# Reading the interface between a minibinder and a (2Fe-2S)-binding protein

The target is a (2Fe-2S)-binding protein from Terriglobia, or possibly one domain of it.

Target sequence: MPLVKVGSRSELPPGAMAGVTAGGSTLVLCHANGEVHALEGVCPHREGPLAHGALHGNWIVCPWHAWEFDCVTGANDYNPEIRLKKYAVTIQDDDIFVDLS

The site spans short strands and neighbouring loops, mixing aromatic and charged side chains. The binder has 81 residues.

Starting design: GRDRLFETPAELRAYLVARVGGEPDPMAALRRLARNPVRVRAAGRIVSLADIVQQRDDQPGVPSPRRFFEWLLRKLDRWAQ

In silico complex, binder last:
């Protein structure tokens, strides 16, 4: 059950997203509403790179076809049965850790 | 020549309401509009209407054409915030 350091809180200001690879997984980190969320970083539609899109409120907007996912729940805005996997986030001082299990 | 770039989601919304809102088959109307590059500057990007409309075809079991159109208007409202 590894906690893996994936970034720095100070380098992820409000409204920012960052892409990271951790444990062979592509993740997207989102800073929305004072919280940092970590989610699957690949759009399930056609594998668009979510971290290269936009964060509009809680919504991750894929850069390829504008599919949107709520960074809090992972759910697609059109079909909520489609969800990104979420990872538990722990912040210690300035370090962002995710639980990859 | 029917290329349209709307600089705000509100402008695209108004355009869609005018061209689709009264149509008995909103999906047929949306597909006709999407045959030309109709785009909007939103969420830090330029997004095409065709890509948004394609979501319905890519997700089987989706709601009626009227409910899809209503969802699209709400998406544009969200982007306008």
């Amino acid at each position: 059950m590894p906690l893996v350091k994936v970034g720095s809180r100070s380098e992820l200001p409000p409204g920012a997203m960052a892409g990271v690879t951790a444990g062979g997984s592509t993740l997207v980190l989102c800073h929305a509403n004072g919280e940092v969320h970590a989610l699957e970083g690949v759009c399930p539609h056609r594998e668009g790179p979510l971290a290269h899109g936009a964060l509009h409120g809680n919504w991750i907007v894929c850069p390829w076809h504008a599919w949107e996912f709520d960074c809090v729940t992972g759910a697609n805005d059109y079909n909520p049965e489609i969800r990104l996997k979420k990872y538990a986030v722990t912040i210690q001082d300035d370090d962002i850790f995710v639980d990859l299990s | 020549g029917r290329d349209r770039l709307f600089e705000t989601p509100a402008e695209l919304r108004a355009y869609l309401v005018a061209r689709v809102g009264g149509e008995p088959d909103p999906m047929a109307a949306l597909r006709r509009l999407a045959r030309n590059p109709v785009r909007v500057r939103a969420a830090g990007r330029i997004v095409s209407l065709a890509d948004i409309v394609q979501q319905r075809d890519d997700q089987p079991g989706v709601p009626s054409p009227r409910r899809f159109f209503e969802w699209l208007l709400r998406k544009l409202d969200r982007w306008a915030q």

All structures and changes in binding here are computed, not measured. Each mutant is built on the current lead, the best design so far, and compared with it. Substitutions always refer to the binder.

## Helices 3 and 4

Binder Trp79 packs against target Ala66 and Glu68 and hydrogen-bonds to the latter. How does W79K compare with the starting design?

Prediction: It probably falls far short. No reliable binding pose emerges. Lysine could pair with the glutamate, but presumably cannot replace the broad indole surface.

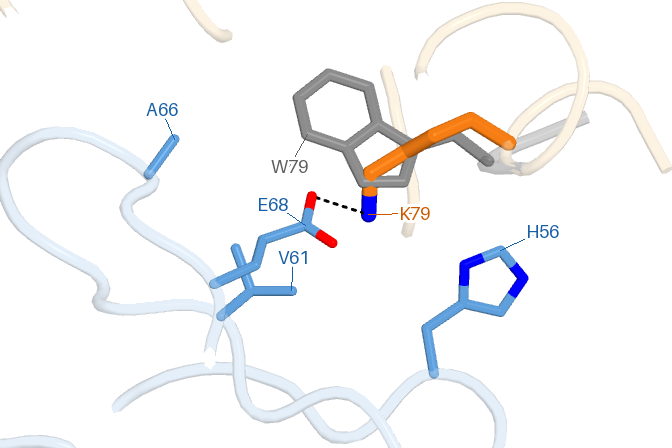
W79K near target Ala66 and Glu68, with the old side chain gray, the new one orange and target residues blue. In every panel, a dashed line is a polar contact in that particular model; the text counts only contacts that most of the models share.

Binder Asp58 rests against target His45 and hydrogen-bonds to it. Would binding be better or worse after D58T?

Prediction: Neither, it should be similar. Threonine loses His45 and only grazes target Trp67, suggesting that the hydrogen bond adds little.

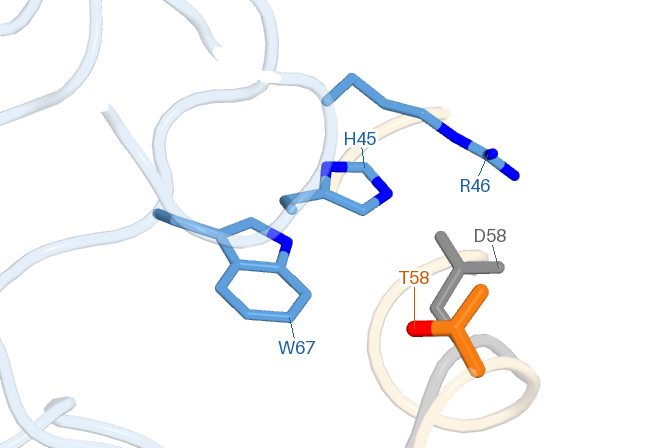
D58T beside target His45, Arg46 and Trp67.

Binder Asp51 lies against target His65, and Asp58 still meets target His45. Does pairing D51S with D58S help or harm?

Prediction: It harms, and the pose becomes uncertain. Since position 58 tolerates threonine, losing Asp51 is the likelier cause, though neither serine is tested alone.

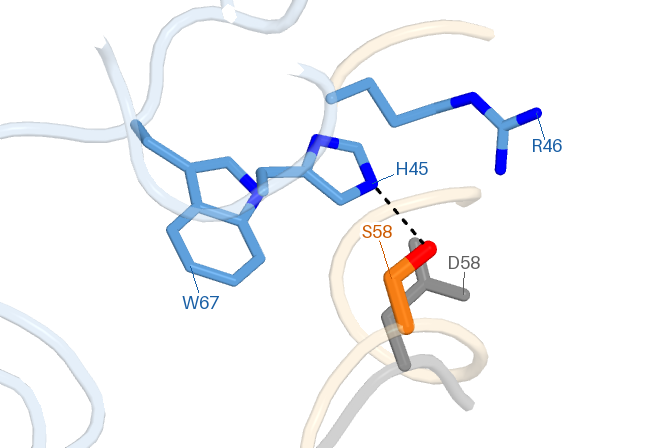
D58S with target His45, Arg46 and Trp67.

Binder Lys75 forms salt bridges with target Glu68 and Asp77 and hydrogen-bonds to the backbone of target Ala66. Is K75I favourable or unfavourable?

Prediction: Strongly unfavourable, with no convincing pose. Isoleucine probably leaves the two carboxylates facing a greasy group where they had a positive partner.

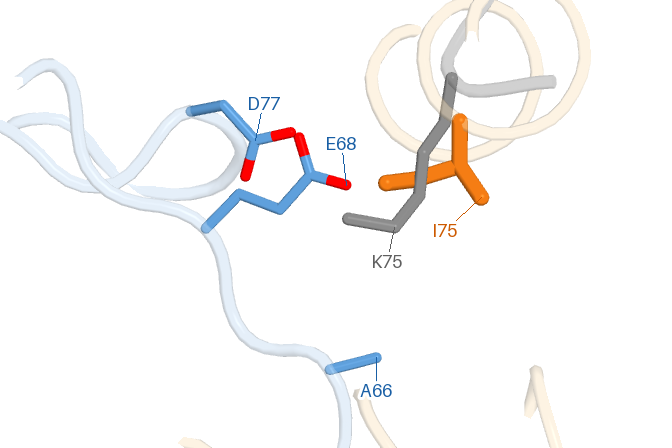
K75I among target Ala66, Glu68 and Asp77.

## Strand 3

Binder Arg45 hydrogen-bonds to the backbone of target His52 and leans on target Gly53 and Pro63. Would R45L leave binding unaffected?

Prediction: No, binding would rise substantially, and this mutant becomes the current lead. Leucine nestles against target Ala54, Val61 and Pro63, while binder Ala43 picks up target His56. This nonpolar patch probably suits a compact hydrocarbon better than a charge that is costly to strip of water.

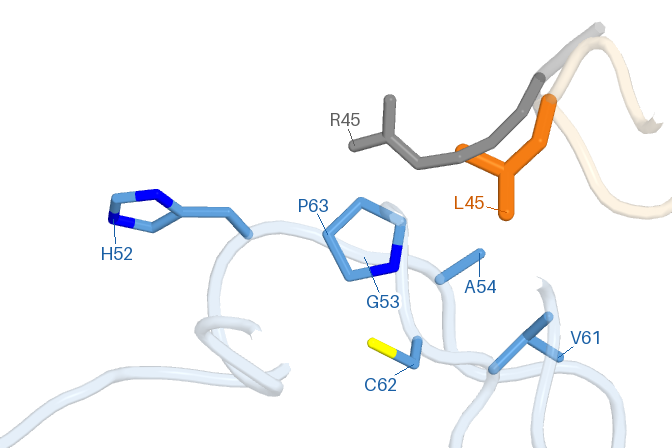
R45L with target His52, Gly53, Ala54, Val61 and Pro63.

## Helix 4 and target Asp77

Binder Lys75 still bridges target Glu68 and Asp77 and reaches the Ala66 backbone. How does K75V measure up to the current lead?

Prediction: It probably does far worse. The pose is unresolved, and valine, like isoleucine, offers the acids neither charge nor hydrogen bonds.

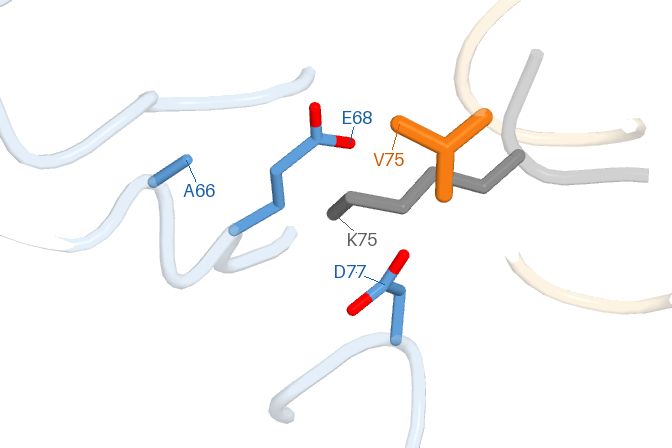
K75V near target Ala66, Glu68 and Asp77.

Binder Trp71 covers target Asp77 and Tyr78 and hydrogen-bonds to the Asp77 backbone. Is binding better or worse with W71V?

Prediction: Much worse, apparently. Valine keeps only Tyr78. New hydrogen bonds from binder Gln55 to the target backbone at His65 and Ala66 do not seem to make up for the indole's bulk and NH donor.

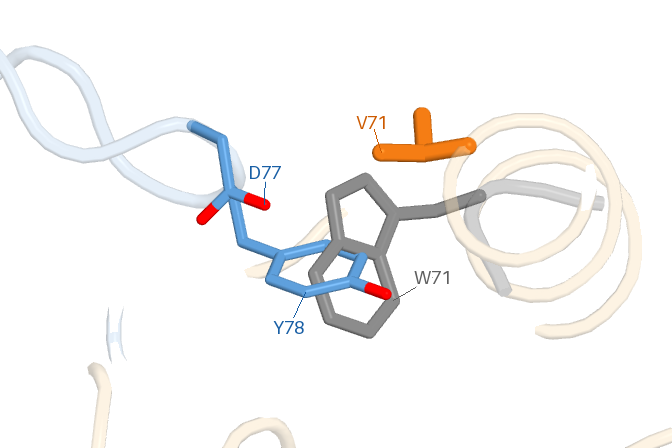
W71V beside target Asp77 and Tyr78.

## The binder's strands and the target's histidines

Binder Ala42, in strand 2, has no steady target contact, while Asp58 hydrogen-bonds to target His45. Do A42F and D58E together help or harm?

Prediction: They help, and both enter the current lead. Phenylalanine packs against target His56 and Val61, while glutamate keeps His45 and adds a salt bridge to target Arg46. Binder Ala43 lets go of His56, and Trp79 of target Ala66. Extra buried surface and a longer acidic reach are both plausible reasons, but their shares cannot be separated.

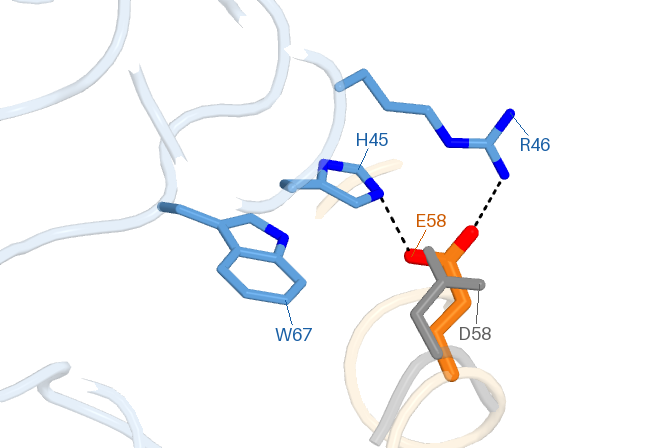
D58E with target His45, Arg46 and Trp67.

Binder Leu45 now covers target Gly53, Ala54, Val61 and Pro63, and Lys75 pairs with target Glu68 and Asp77. Is L45A with K75L favourable or unfavourable?

Prediction: Very unfavourable, with no dependable pose. Alanine probably leaves the nonpolar patch underfilled, though earlier results suggest that losing the lysine could be enough.

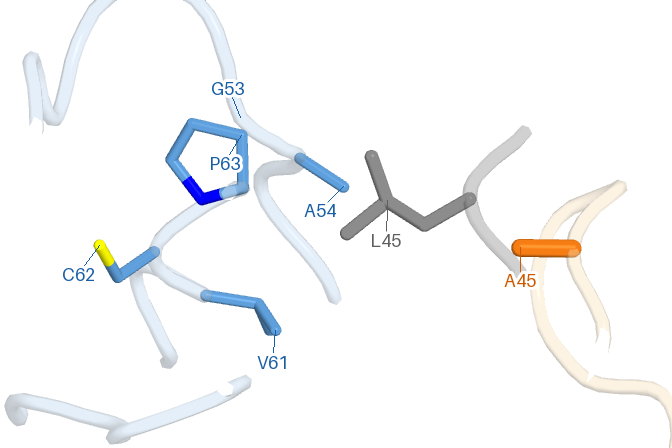
L45A facing target Gly53, Ala54, Val61 and Pro63.

## Around target Tyr78

Binder Gln59, in the loop after helix 3, touches target Trp67, Tyr78 and Ile82 and hydrogen-bonds to target Asn79. Lys75 holds its salt bridges. Would Q59A with K75H leave binding unchanged?

Prediction: No, binding would drop sharply. Alanine retains only Tyr78. Histidine hydrogen-bonds to target Glu68 and Asp77 but forms no salt bridges. Binder Trp71 loses its hydrogen bond to Asp77, while Pro60 gains one to Asn79. Histidine is mostly neutral, so lost charge is a likely cause, though Q59A may contribute.

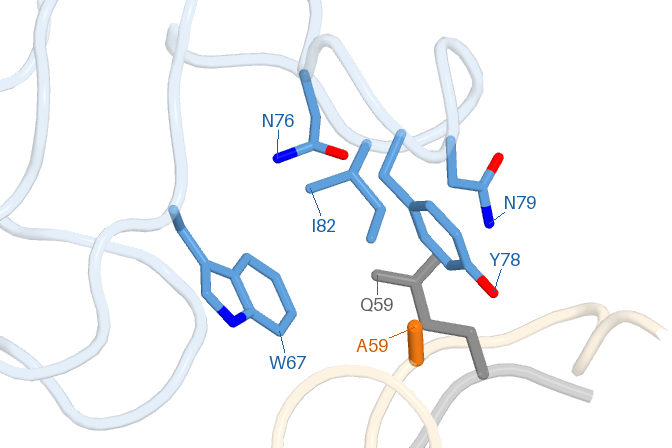
Q59A near target Trp67, Tyr78, Asn79 and Ile82.

Binder Pro63, in the same loop, sits against target Tyr78. How does P63L compare with the current lead?

Prediction: It probably outperforms it, and is carried forward. Leucine keeps the contact, and its neighbours adjust: binder Arg56 reaches Tyr78, Gln55 hydrogen-bonds to target Asn76, and Gln59 gains a backbone hydrogen bond to Tyr78 while leaving target Trp67. Removing proline's rigid ring may let the loop settle more closely.

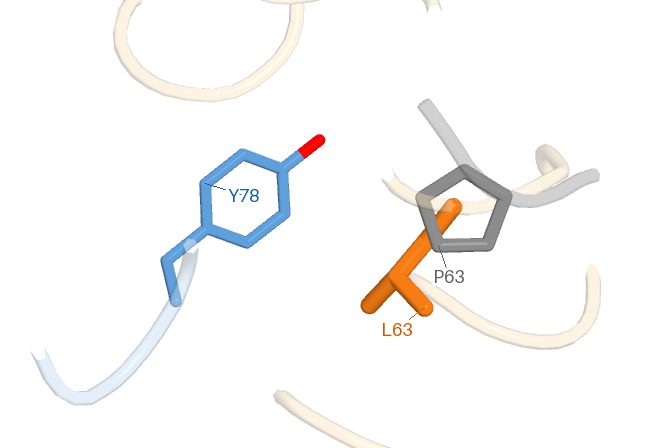
P63L beside target Tyr78.

Binder Gln55 lies against target Trp67 and Tyr78 and hydrogen-bonds to target Asn76. Would the binder hold its target more or less tightly after Q55I?

Prediction: Neither, it should be similar, so the current lead stays. Isoleucine keeps both aromatic contacts and binder Gln59 regains Trp67, perhaps offsetting the lost hydrogen bond.

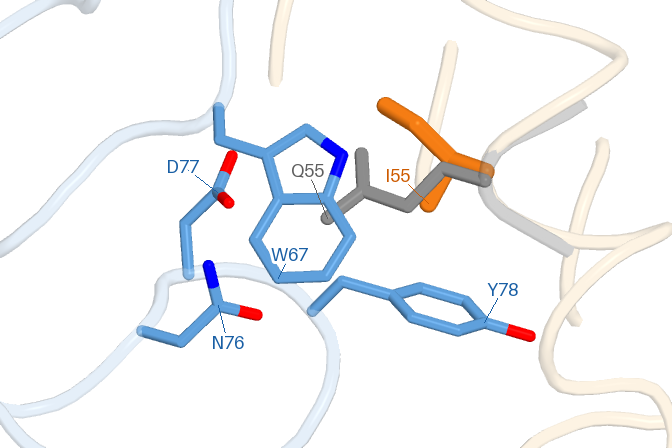
Q55I with target Trp67, Asn76 and Tyr78.

Binder Ala50 has no lasting target contact, and Leu63 touches target Tyr78. Does A50S with L63K help or harm?

Prediction: Neither, really. Serine also stays clear of the target, and lysine still meets Tyr78, presumably through its hydrocarbon stem.

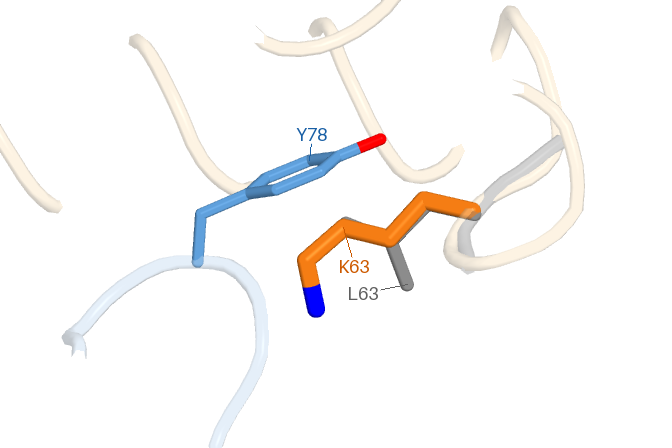
L63K next to target Tyr78.

Binder Gln59 packs against target Tyr78, bonds to it through the backbone, and hydrogen-bonds to target Asn79. Is Q59H favourable or unfavourable?

Prediction: It looks neutral. Histidine keeps the backbone bond and trades the other contacts for target Ile82, so the Asn79 bond seems dispensable.

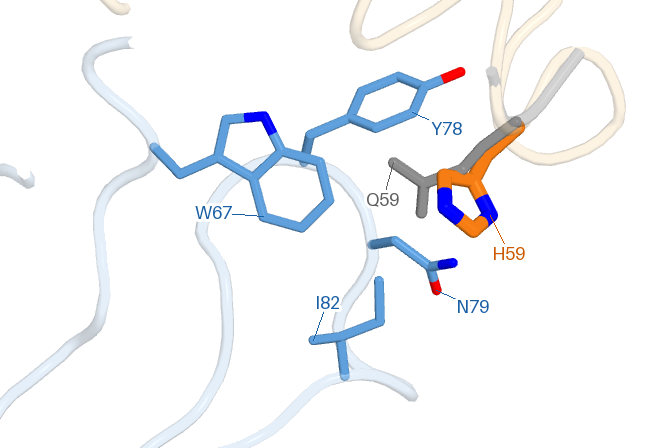
Q59H among target Trp67, Tyr78, Asn79 and Ile82.

Binder Gln59 has those same partners, and the terminal Gln81 just brushes target His56. Would Q59N with Q81S leave binding unaffected?

Prediction: Yes, essentially. Serine remains peripheral, and asparagine keeps only the backbone bond to target Tyr78, which may matter more than the side-chain contacts.

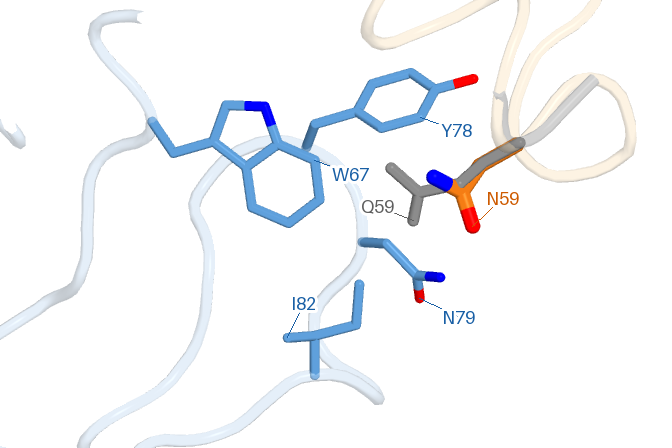
Q59N near target Trp67, Tyr78, Asn79 and Ile82.

Binder Gln55 meets target Trp67, Asn76 and Tyr78, while Gln59 meets target Tyr78 and Asn79. How does Q55F with Q59R fare against the current lead?

Prediction: It probably falls well behind. Phenylalanine keeps both aromatic contacts and arginine reaches target Trp67 and Ile82, but the hydrogen bonds at both positions vanish. Binder Arg56 and Val62 also lose Tyr78, although Trp79 regains target Ala66. The added bulk may pry this region away, with either substitution possibly responsible.

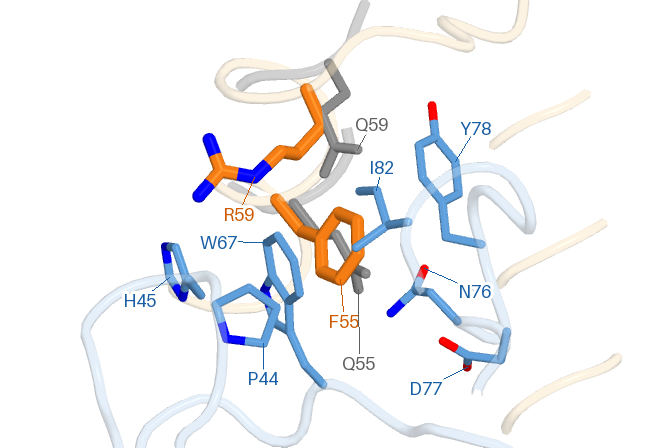
Q55F and Q59R with target Trp67, Asn76, Tyr78 and Ile82.

Binder Leu63 rests on target Tyr78. Would binding be better or worse after L63F?

Prediction: About the same. Phenylalanine makes the same contact with no evident reward for its ring, consistent with the earlier gain coming from removing proline.

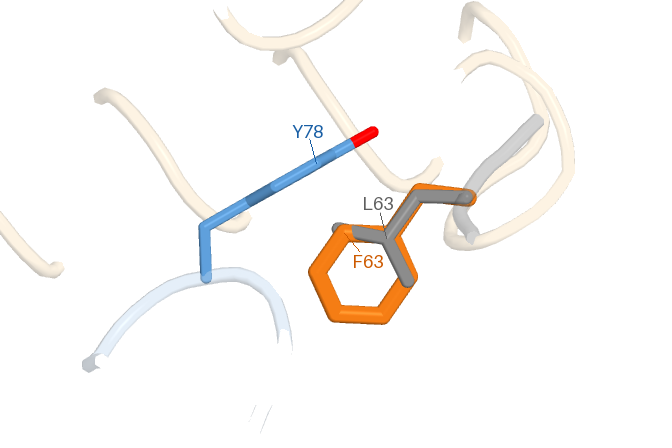
L63F against target Tyr78.

## What this target wants

The best design carries A42F, R45L, D58E and P63L. It has a confidently modelled interface and is predicted to bind far better than the starting design.

Final design: GRDRLFETPAELRAYLVARVGGEPDPMAALRRLARNPVRVRFAGLIVSLADIVQQRDEQPGVLSPRRFFEWLLRKLDRWAQ

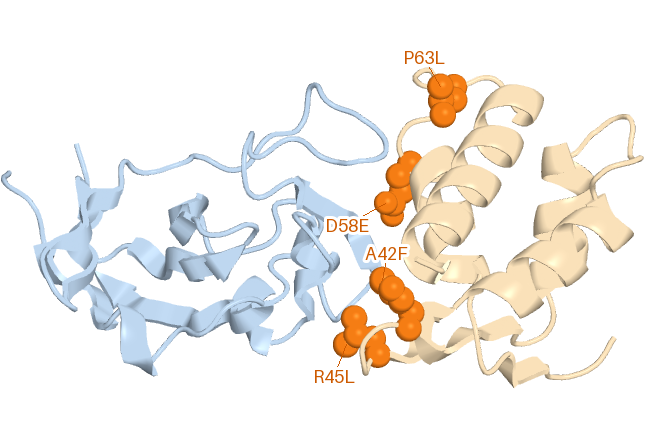
The final complex, with the target pale blue, the binder pale orange and side chains that differ from the start as orange spheres.

The predictions favour a helix 4 that keeps Trp71, Lys75 and Trp79, setting broad aromatic surfaces and a positive charge against target Glu68 and Asp77. Binder Arg78 also pairs with these acids, but is untested.

On the strands, they favour a hydrophobic residue such as leucine at binder position 45, over target Val61 and Pro63. Phe42 against target His56 and Glu58 beside target Arg46 are supported as a pair, and binder Asp51 is probably worth keeping.

Around target Tyr78, the modelled interface is more forgiving. Binder position 63 accepts leucine, lysine or phenylalanine, position 55 glutamine or isoleucine, and position 59 glutamine, histidine or asparagine.

The predictions argue against an uncharged residue at binder position 75, giving up either helix 4 tryptophan, arginine at 45, proline at 63, and bulky replacements at 55 and 59 together.